Minibinder edits against PTS ascorbate transporter subunit IIB

The target was subunit IIB of a PTS ascorbate transporter from Bacilli, or possibly one domain of it. Its sequence was: MKKVLTVCGLGQGTSLILKMNVEQALADNDYQADVENTDLSAASSMNADYIFTSNEIAESLKEHSAKVIIINSFFDMEEINEAIQQNVD

The starting design was a 94-residue minibinder: SLMEKKRLKKQIKGVYEKIVGQYKKAKAEARGAPKKVRDKIDRLHENARRTLQVVKKRKLTEDQLRTLLQQMKDMLNELKRLYRLAKAGLAPNQ

Predicted starting complex, target first:
Amino acid sequence: MKKVLTVCGLGQGTSLILKMNVEQALADNDYQADVENTDLSAASSMNADYIFTSNEIAESLKEHSAKVIIINSFFDMEEINEAIQQNVD
Amino acid sequence: SLMEKKRLKKQIKGVYEKIVGQYKKAKAEARGAPKKVRDKIDRLHENARRTLQVVKKRKLTEDQLRTLLQQMKDMLNELKRLYRLAKAGLAPNQ
Repeated sequence: MKKVLTVCGLGQGTSLILKMNVEQALADNDYQADVENTDLSAASSMNADYIFTSNEIAESLKEHSAKVIIINSFFDMEEINEAIQQNVD
Repeated sequence: SLMEKKRLKKQIKGVYEKIVGQYKKAKAEARGAPKKVRDKIDRLHENARRTLQVVKKRKLTEDQLRTLLQQMKDMLNELKRLYRLAKAGLAPNQ
């Protein structure tokens, strides 16, 4: 089972939204994964196969071993579905 | 329970209304701030608005509603922080 992190900046207020939408999109694509939302500081010490985050947060994660998937709108299910189809095996 | 979910949704809407007020203050005070700061203020308001739509449209558990309530409060606090920094003439660290 793959490990997925969702990462938002502090005070952005969207980490549960991204987690819920990524979980839904993974389920819609028949993909089993363990999804956990976290902040940037905790993410650097966590193991994951994939990280879904924003463009600005992704810059701080470029040394992380996970495949970083950038989502422009955390509320856009079509974007998230396409990102999963293109990046998650 | 159904009554607790109704209470949490009312609280979320209440915090959203505070966010709208704080957004107007922060946006006005940050008029001369860098574009990145002005954009962050706009994003917080839009994120809060769209979070309220999620609460209205999706079936959510009590725990999810409690988490969204806390996240709305965090957005309000960030708007207050940006307002205070703009009023003091300080650039936010971002």

The site comprised a target loop at Gly11 to Gly13, the following helix from Thr14 through Asn21, and Phe75 on another loop. All structures and binding outcomes described here were computed predictions, and none was measured.

At the start, the binder's second helix set Leu44, Asn47, Arg50 and Val54 against target Gln12, Thr14, Ile17 and Phe75. In the next binder loop, Arg58 hydrogen bonded to target Asn21 and Leu60 touched target Met20. The third helix laid Gln64, Thr67, Leu68, Gln71 and Met75 along the target from Gln12 to Ile17. Each mutant was made from and compared with the best design so far, called the reference.

R50Y/Q71E came out ahead of the starting design in the prediction. Binder Arg50 had touched only target Phe75, whereas tyrosine also reached Ile17. Binder Glu71 stayed against target Gly13 but exchanged glutamine's hydrogen bond to Ser15 for one to the Leu16 backbone. The first turn of a helix exposes backbone NH groups, which plausibly suited a carboxylate. Neither edit was tested alone, and both passed into the new reference.

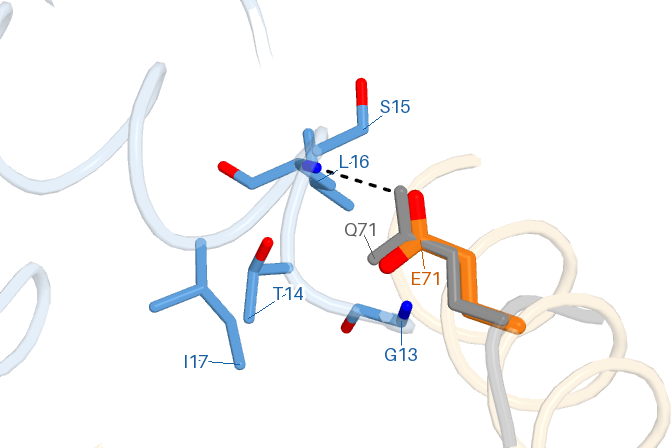
Binder edit Q71E, with the old side chain gray, the new one orange and target Gly13 to Ile17 blue. Here and below, any dashes link polar atoms that lie close in one sampled model; the text counts only contacts that most of the models share.

V54M/R58K/E71K was predicted to bind far more weakly. Binder Val54 had grazed target Met20, while Arg58 and Glu71 had hydrogen bonded to target Asn21 and Leu16, respectively. The mutant could not be placed reliably, so its contacts were unknown. A positive charge at the start of the target helix was one possible cause.

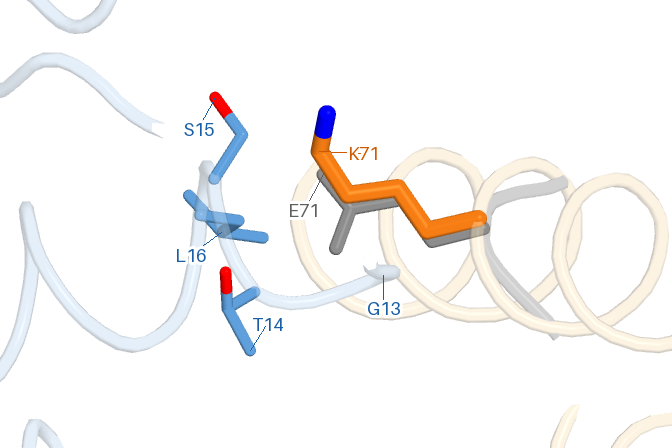
Binder edit E71K, overlaid on the reference pose beside target Gly13 to Leu16.

With L44S/E71W, the modelled interaction got much weaker, and no dependable arrangement emerged. Serine may have been too small to replace binder Leu44 against target Gln12, and tryptophan's bulky side chain could not accept the hydrogen bond that binder Glu71 had received.

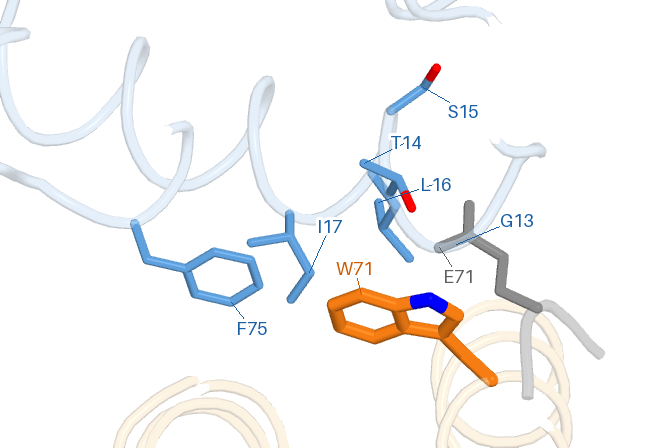
Binder edit E71W with target Gly13 to Ile17 and Phe75.

N47T alone fell far behind in the prediction. Binder Asn47 had hydrogen bonded to the backbone of target Gln12 and rested on Thr14. Threonine only skimmed those residues, Gly13 and Phe75. Binder Leu60 also lost target Met20, and binder Met75 lost target Gln12, suggesting that in this setting the edit loosened the wider interface.

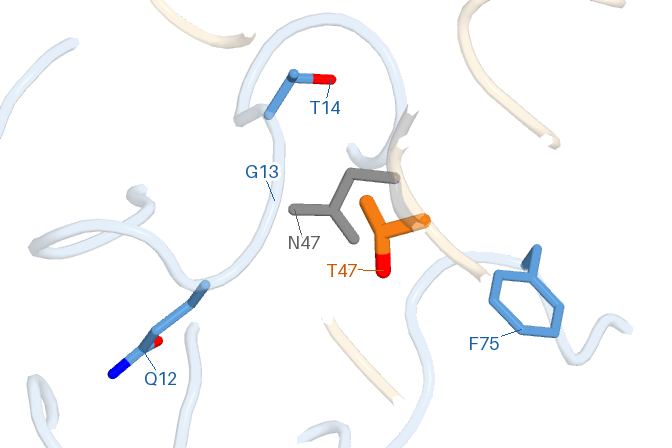
Binder edit N47T beside target Gln12, Gly13, Thr14 and Phe75.

L68I was predicted to destabilize the complex. On the binder's third helix, leucine had covered target Leu16 and Ile17, but isoleucine reached only Leu16, and binder Leu44 came away from target Gln12. The two side chains are similarly hydrophobic, so shape and reach probably made the difference.

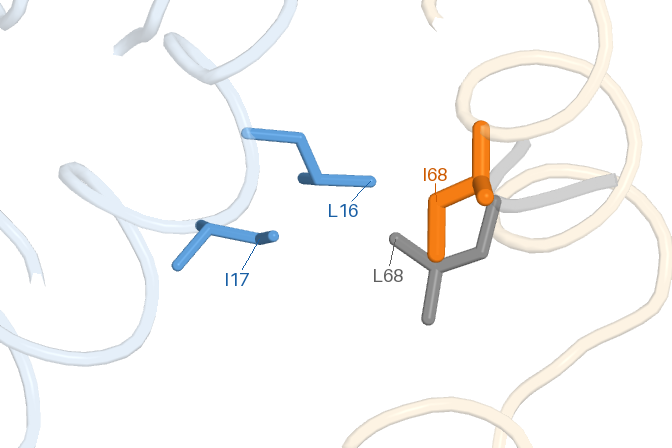
Binder edit L68I with target Leu16 and Ile17.

N47E/L60V/Q64M weakened the modelled interaction greatly. Binder Glu47 kept target Thr14 but lacked the bond to the Gln12 backbone. Binder Val60 gave up target Met20, although binder Met64 now reached it along with Leu16. Binder Leu44 and Met75 both lost target Gln12, so a poorer hold on the target loop may have outweighed the added contact.

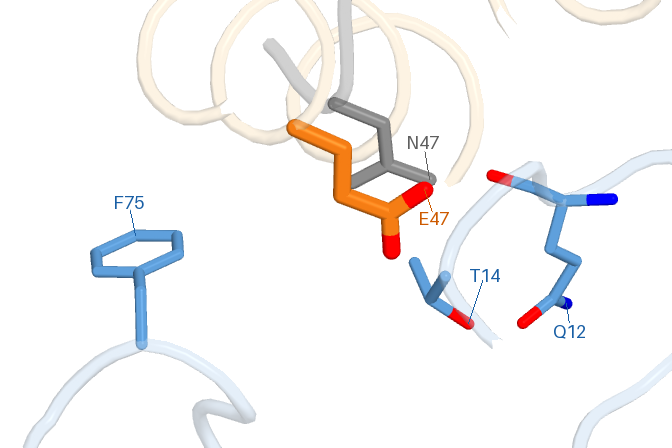
Binder edit N47E near target Gln12, Thr14 and Phe75.

Q64N left predicted binding about the same and was not kept. Both amides lay against target Leu16, so this third-helix position apparently tolerated a shorter side chain.

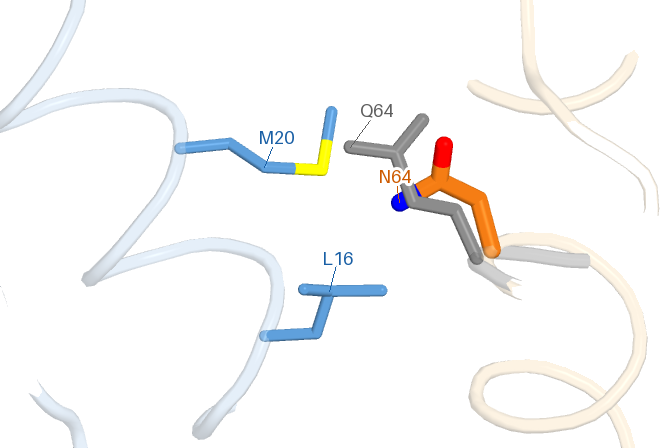
Binder edit Q64N with target Leu16 and Met20.

V37A/N47T/L68F was predicted to bind more tightly and became the reference. Binder position 37, on the second helix, had no lasting target contact before or after. Binder Phe68 retained target Leu16 and Ile17 and extended to Met20, which binder Leu60 released. Binder Thr47 lacked asparagine's backbone bond but now sat against target Gly13, Thr14 and Phe75. Since N47T alone had done so poorly, its effect depended on the accompanying edits. The larger ring at 68 may have seated the binder in a way that suited threonine.

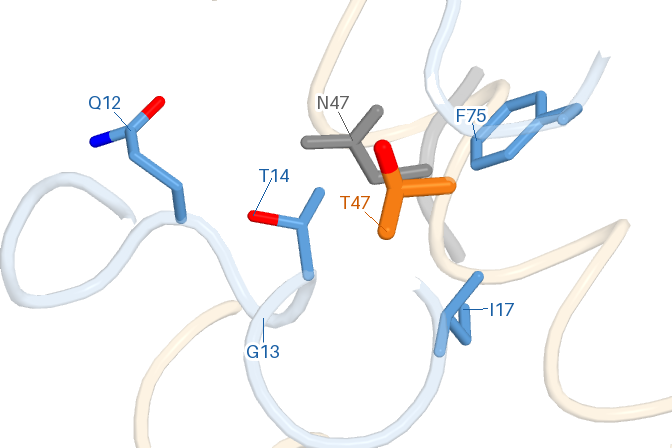
Binder edit N47T among target Gln12 to Thr14, Ile17 and Phe75.

F68W/E71L/M75N came out far behind the new reference, without a trustworthy predicted placement. The edits replaced the ring covering the target's hydrophobic patch, the glutamate now bonded to the backbone of target Ser15 and Leu16, and the methionine lying over target Gln12 and Gly13. Any of these third-helix changes could have been responsible.

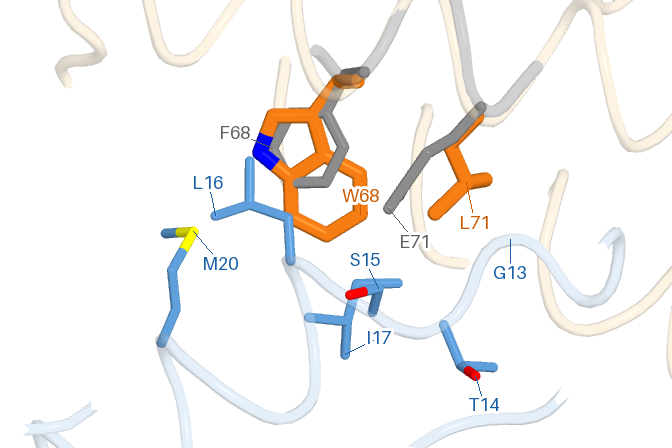
Binder edits E71L/F68W, overlaid on the reference pose with target Gly13 to Ile17 and Met20.

Y50E/R58F/F68D was predicted to destabilize the complex severely, and the binder's position was left uncertain. Binder Tyr50 and Phe68 had between them covered target Leu16, Ile17, Met20 and Phe75, a nonpolar surface where burying acids would probably be costly. Phenylalanine also could not reproduce binder Arg58's hydrogen bond to target Asn21.

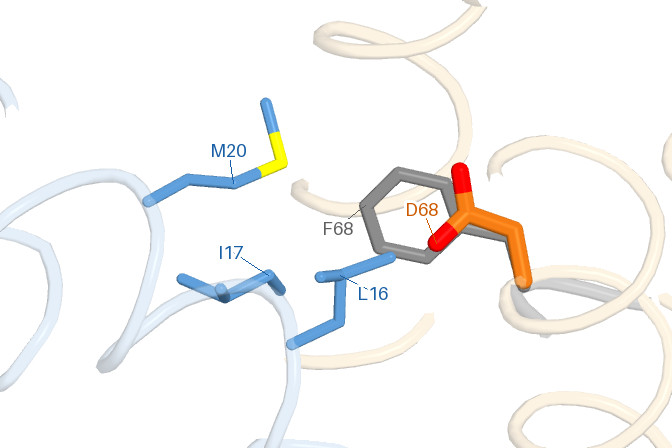
Binder edit F68D, overlaid on the reference pose with target Leu16, Ile17 and Met20.

For E46D/R58K, the modelled interaction got weaker. Glu46, on the binder's second helix, had leaned on target Phe75, which aspartate hardly reached. Binder Arg58 had contacted target Met20 and bonded to Asn21, whereas lysine merely brushed Met20. Both edits preserved charge, which pointed to length or hydrogen bonding geometry as the cause.

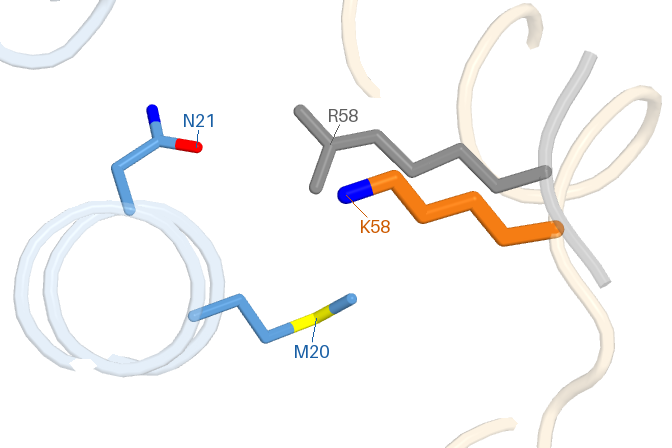
Binder edit R58K beside target Met20 and Asn21.

E46I/F68P was predicted to bind much more weakly and gave no reliable complex. Proline removed the ring that had covered target Leu16, Ile17 and Met20, and it may also have distorted the binder's third helix. The effect of replacing binder Glu46 next to target Phe75 could not be separated from this.

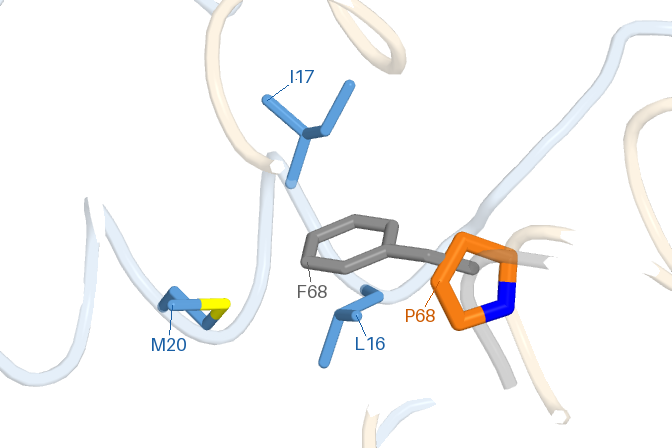
Binder edit F68P with target Leu16, Ile17 and Met20.

The reversion T47N came out behind in the prediction. Asparagine recovered its bond to the backbone of target Gln12 and kept Thr14, but lost threonine's contacts with Gly13 and Phe75. This single edit showed that threonine was favored once the binder carried Ala37 and Phe68, the opposite of the earlier preference. Regaining a hydrogen bond did not guarantee a better design.

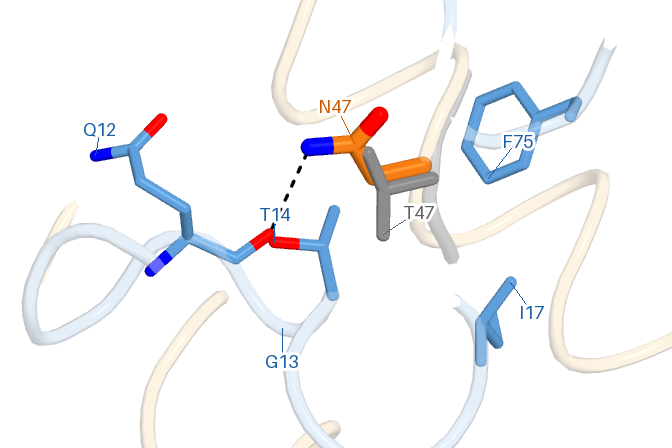
Binder edit T47N among target Gln12 to Thr14, Ile17 and Phe75.

K40L made no appreciable difference to the modelled interaction and was not carried forward. Neither side chain at this second-helix position made a consistent contact with the target.

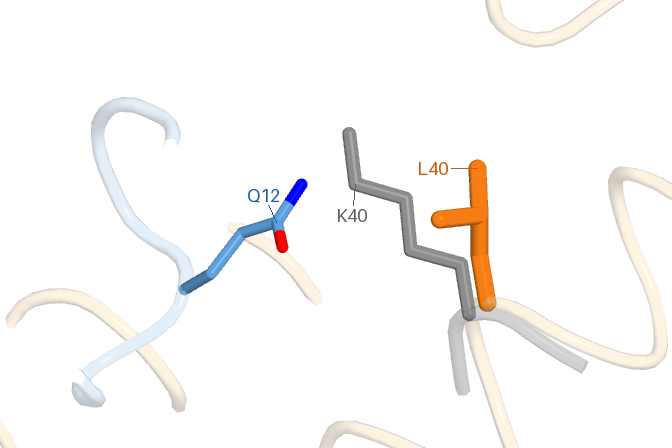
Binder edit K40L shown with target Gln12.

Y50Q was predicted to stabilize the complex and became the reference. Glutamine kept target Phe75 but gave up Ile17, while binder Val54 gained contacts with both. Binder Thr47 lost target Thr14, and binder Arg58 lost target Met20. Removing the ring may have let Val54 settle closer, though these mixed changes did not fully explain the gain.

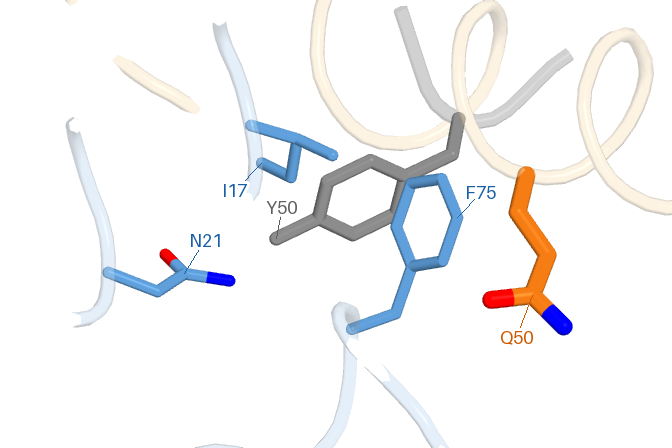
Binder edit Y50Q with target Ile17, Asn21 and Phe75.

R43Y/E71D made the modelled interaction far weaker. Binder position 43 remained marginal, with arginine grazing target Glu56 and tyrosine grazing target Gln12, Thr14 and Phe74. Binder Asp71 still touched target Gly13 but no longer bonded to the Ser15 and Leu16 backbone, and binder Val54 lost target Phe75. Aspartate was probably too short to deliver its charge to the helix, although R43Y may have contributed.

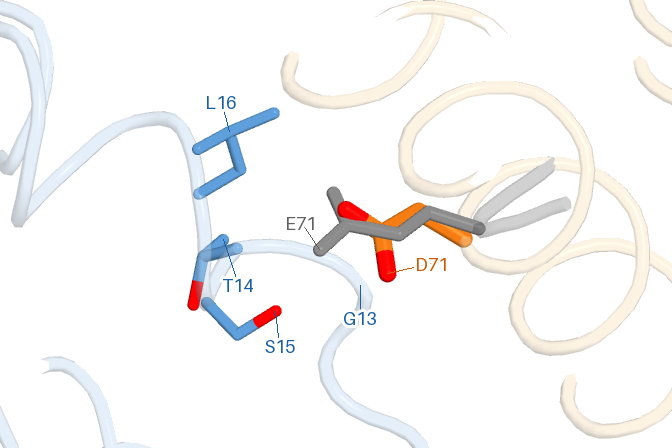
Binder edit E71D beside target Gly13 to Leu16.

T47N/F68L/M75F landed far behind in the prediction, and the binder shifted on the target. Binder Asn47 kept target Phe75, but binder Leu68 fell short of target Met20. The binder's own Met75 had covered target Gln12 and Gly13, whereas its replacement only skimmed Gly11 and Gly13. Binder Leu44 lost target Gln12 too, so coverage thinned over both the loop and the helix.

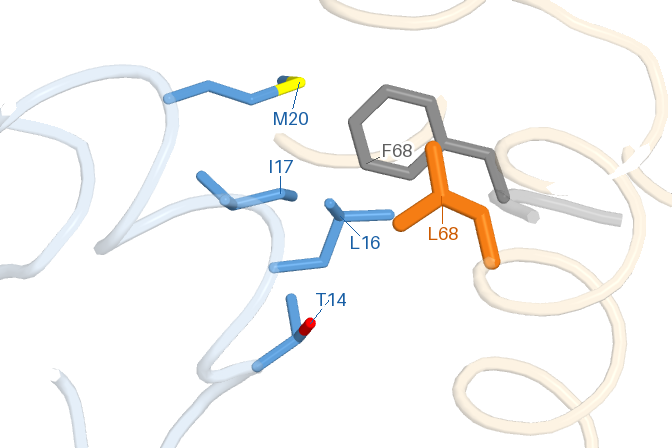
Binder edit F68L with target Thr14, Leu16, Ile17 and Met20.

Q50M/R58M/E71Y was predicted to bind far more weakly, with a placement too uncertain to read. Besides altering the binder residue facing target Phe75, it removed the side chains that had bonded to target Asn21 and to the Ser15 and Leu16 backbone. Losing those polar anchors was a plausible cause.

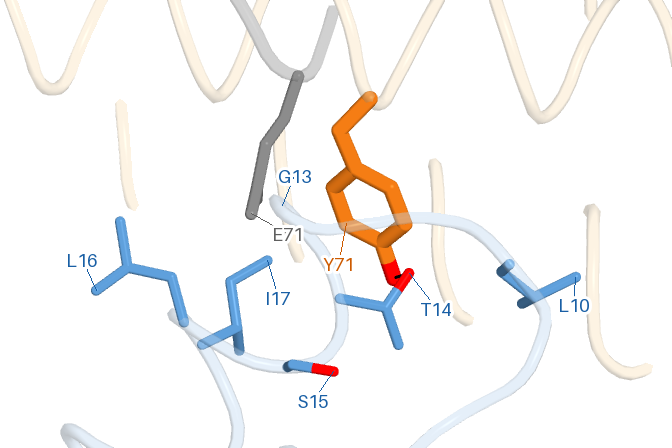
Binder edit E71Y with target Leu10 and Gly13 to Ile17.

The best design overall was the Y50Q mutant, which differed from the start by V37A/N47T/R50Q/L68F/Q71E. It came out far ahead of the start in the prediction, with a confidently modelled interface. Its sequence was: SLMEKKRLKKQIKGVYEKIVGQYKKAKAEARGAPKKARDKIDRLHETARQTLQVVKKRKLTEDQLRTFLQEMKDMLNELKRLYRLAKAGLAPNQ

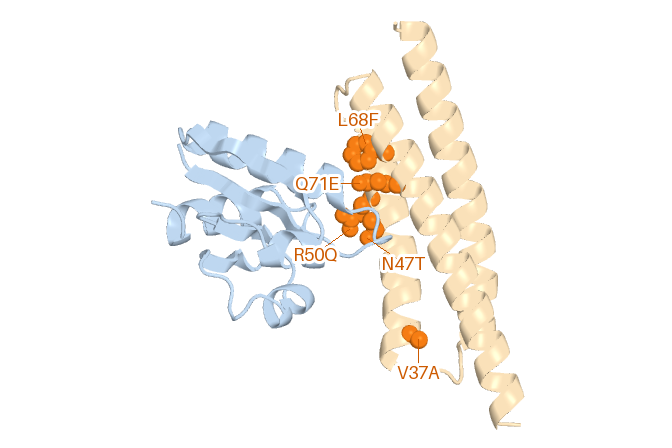
The final complex, with the target pale blue, the binder pale orange and side chains that differ from the start as orange spheres.

The predictions favored a binder that accepted hydrogen bonds from the start of the target helix and covered its hydrophobic face. Binder Glu71 did the former at target Ser15 and Leu16. Every mutant replacing it fell far behind, although each carried other edits. Binder Phe68 did the latter across target Leu16, Ile17 and Met20, supported by binder Gln64 and Thr67. Around target Phe75, the favored binder residues were Val54, glutamine over tyrosine at 50, and threonine at 47, the last only alongside Ala37 and Phe68. Binder Arg58 supplied a long hydrogen bond donor for target Asn21, and the aliphatic binder residues Leu44 and Met75 covered the target loop at Gln12.

Binder positions 40 and 64 tolerated the single edits tried, while the predictions disfavored isoleucine at 68. On the less direct evidence of combined edits, they also argued against acid or proline at 68, shorter, positive or hydrophobic side chains at 71, and giving up Leu44, Arg58 or Met75.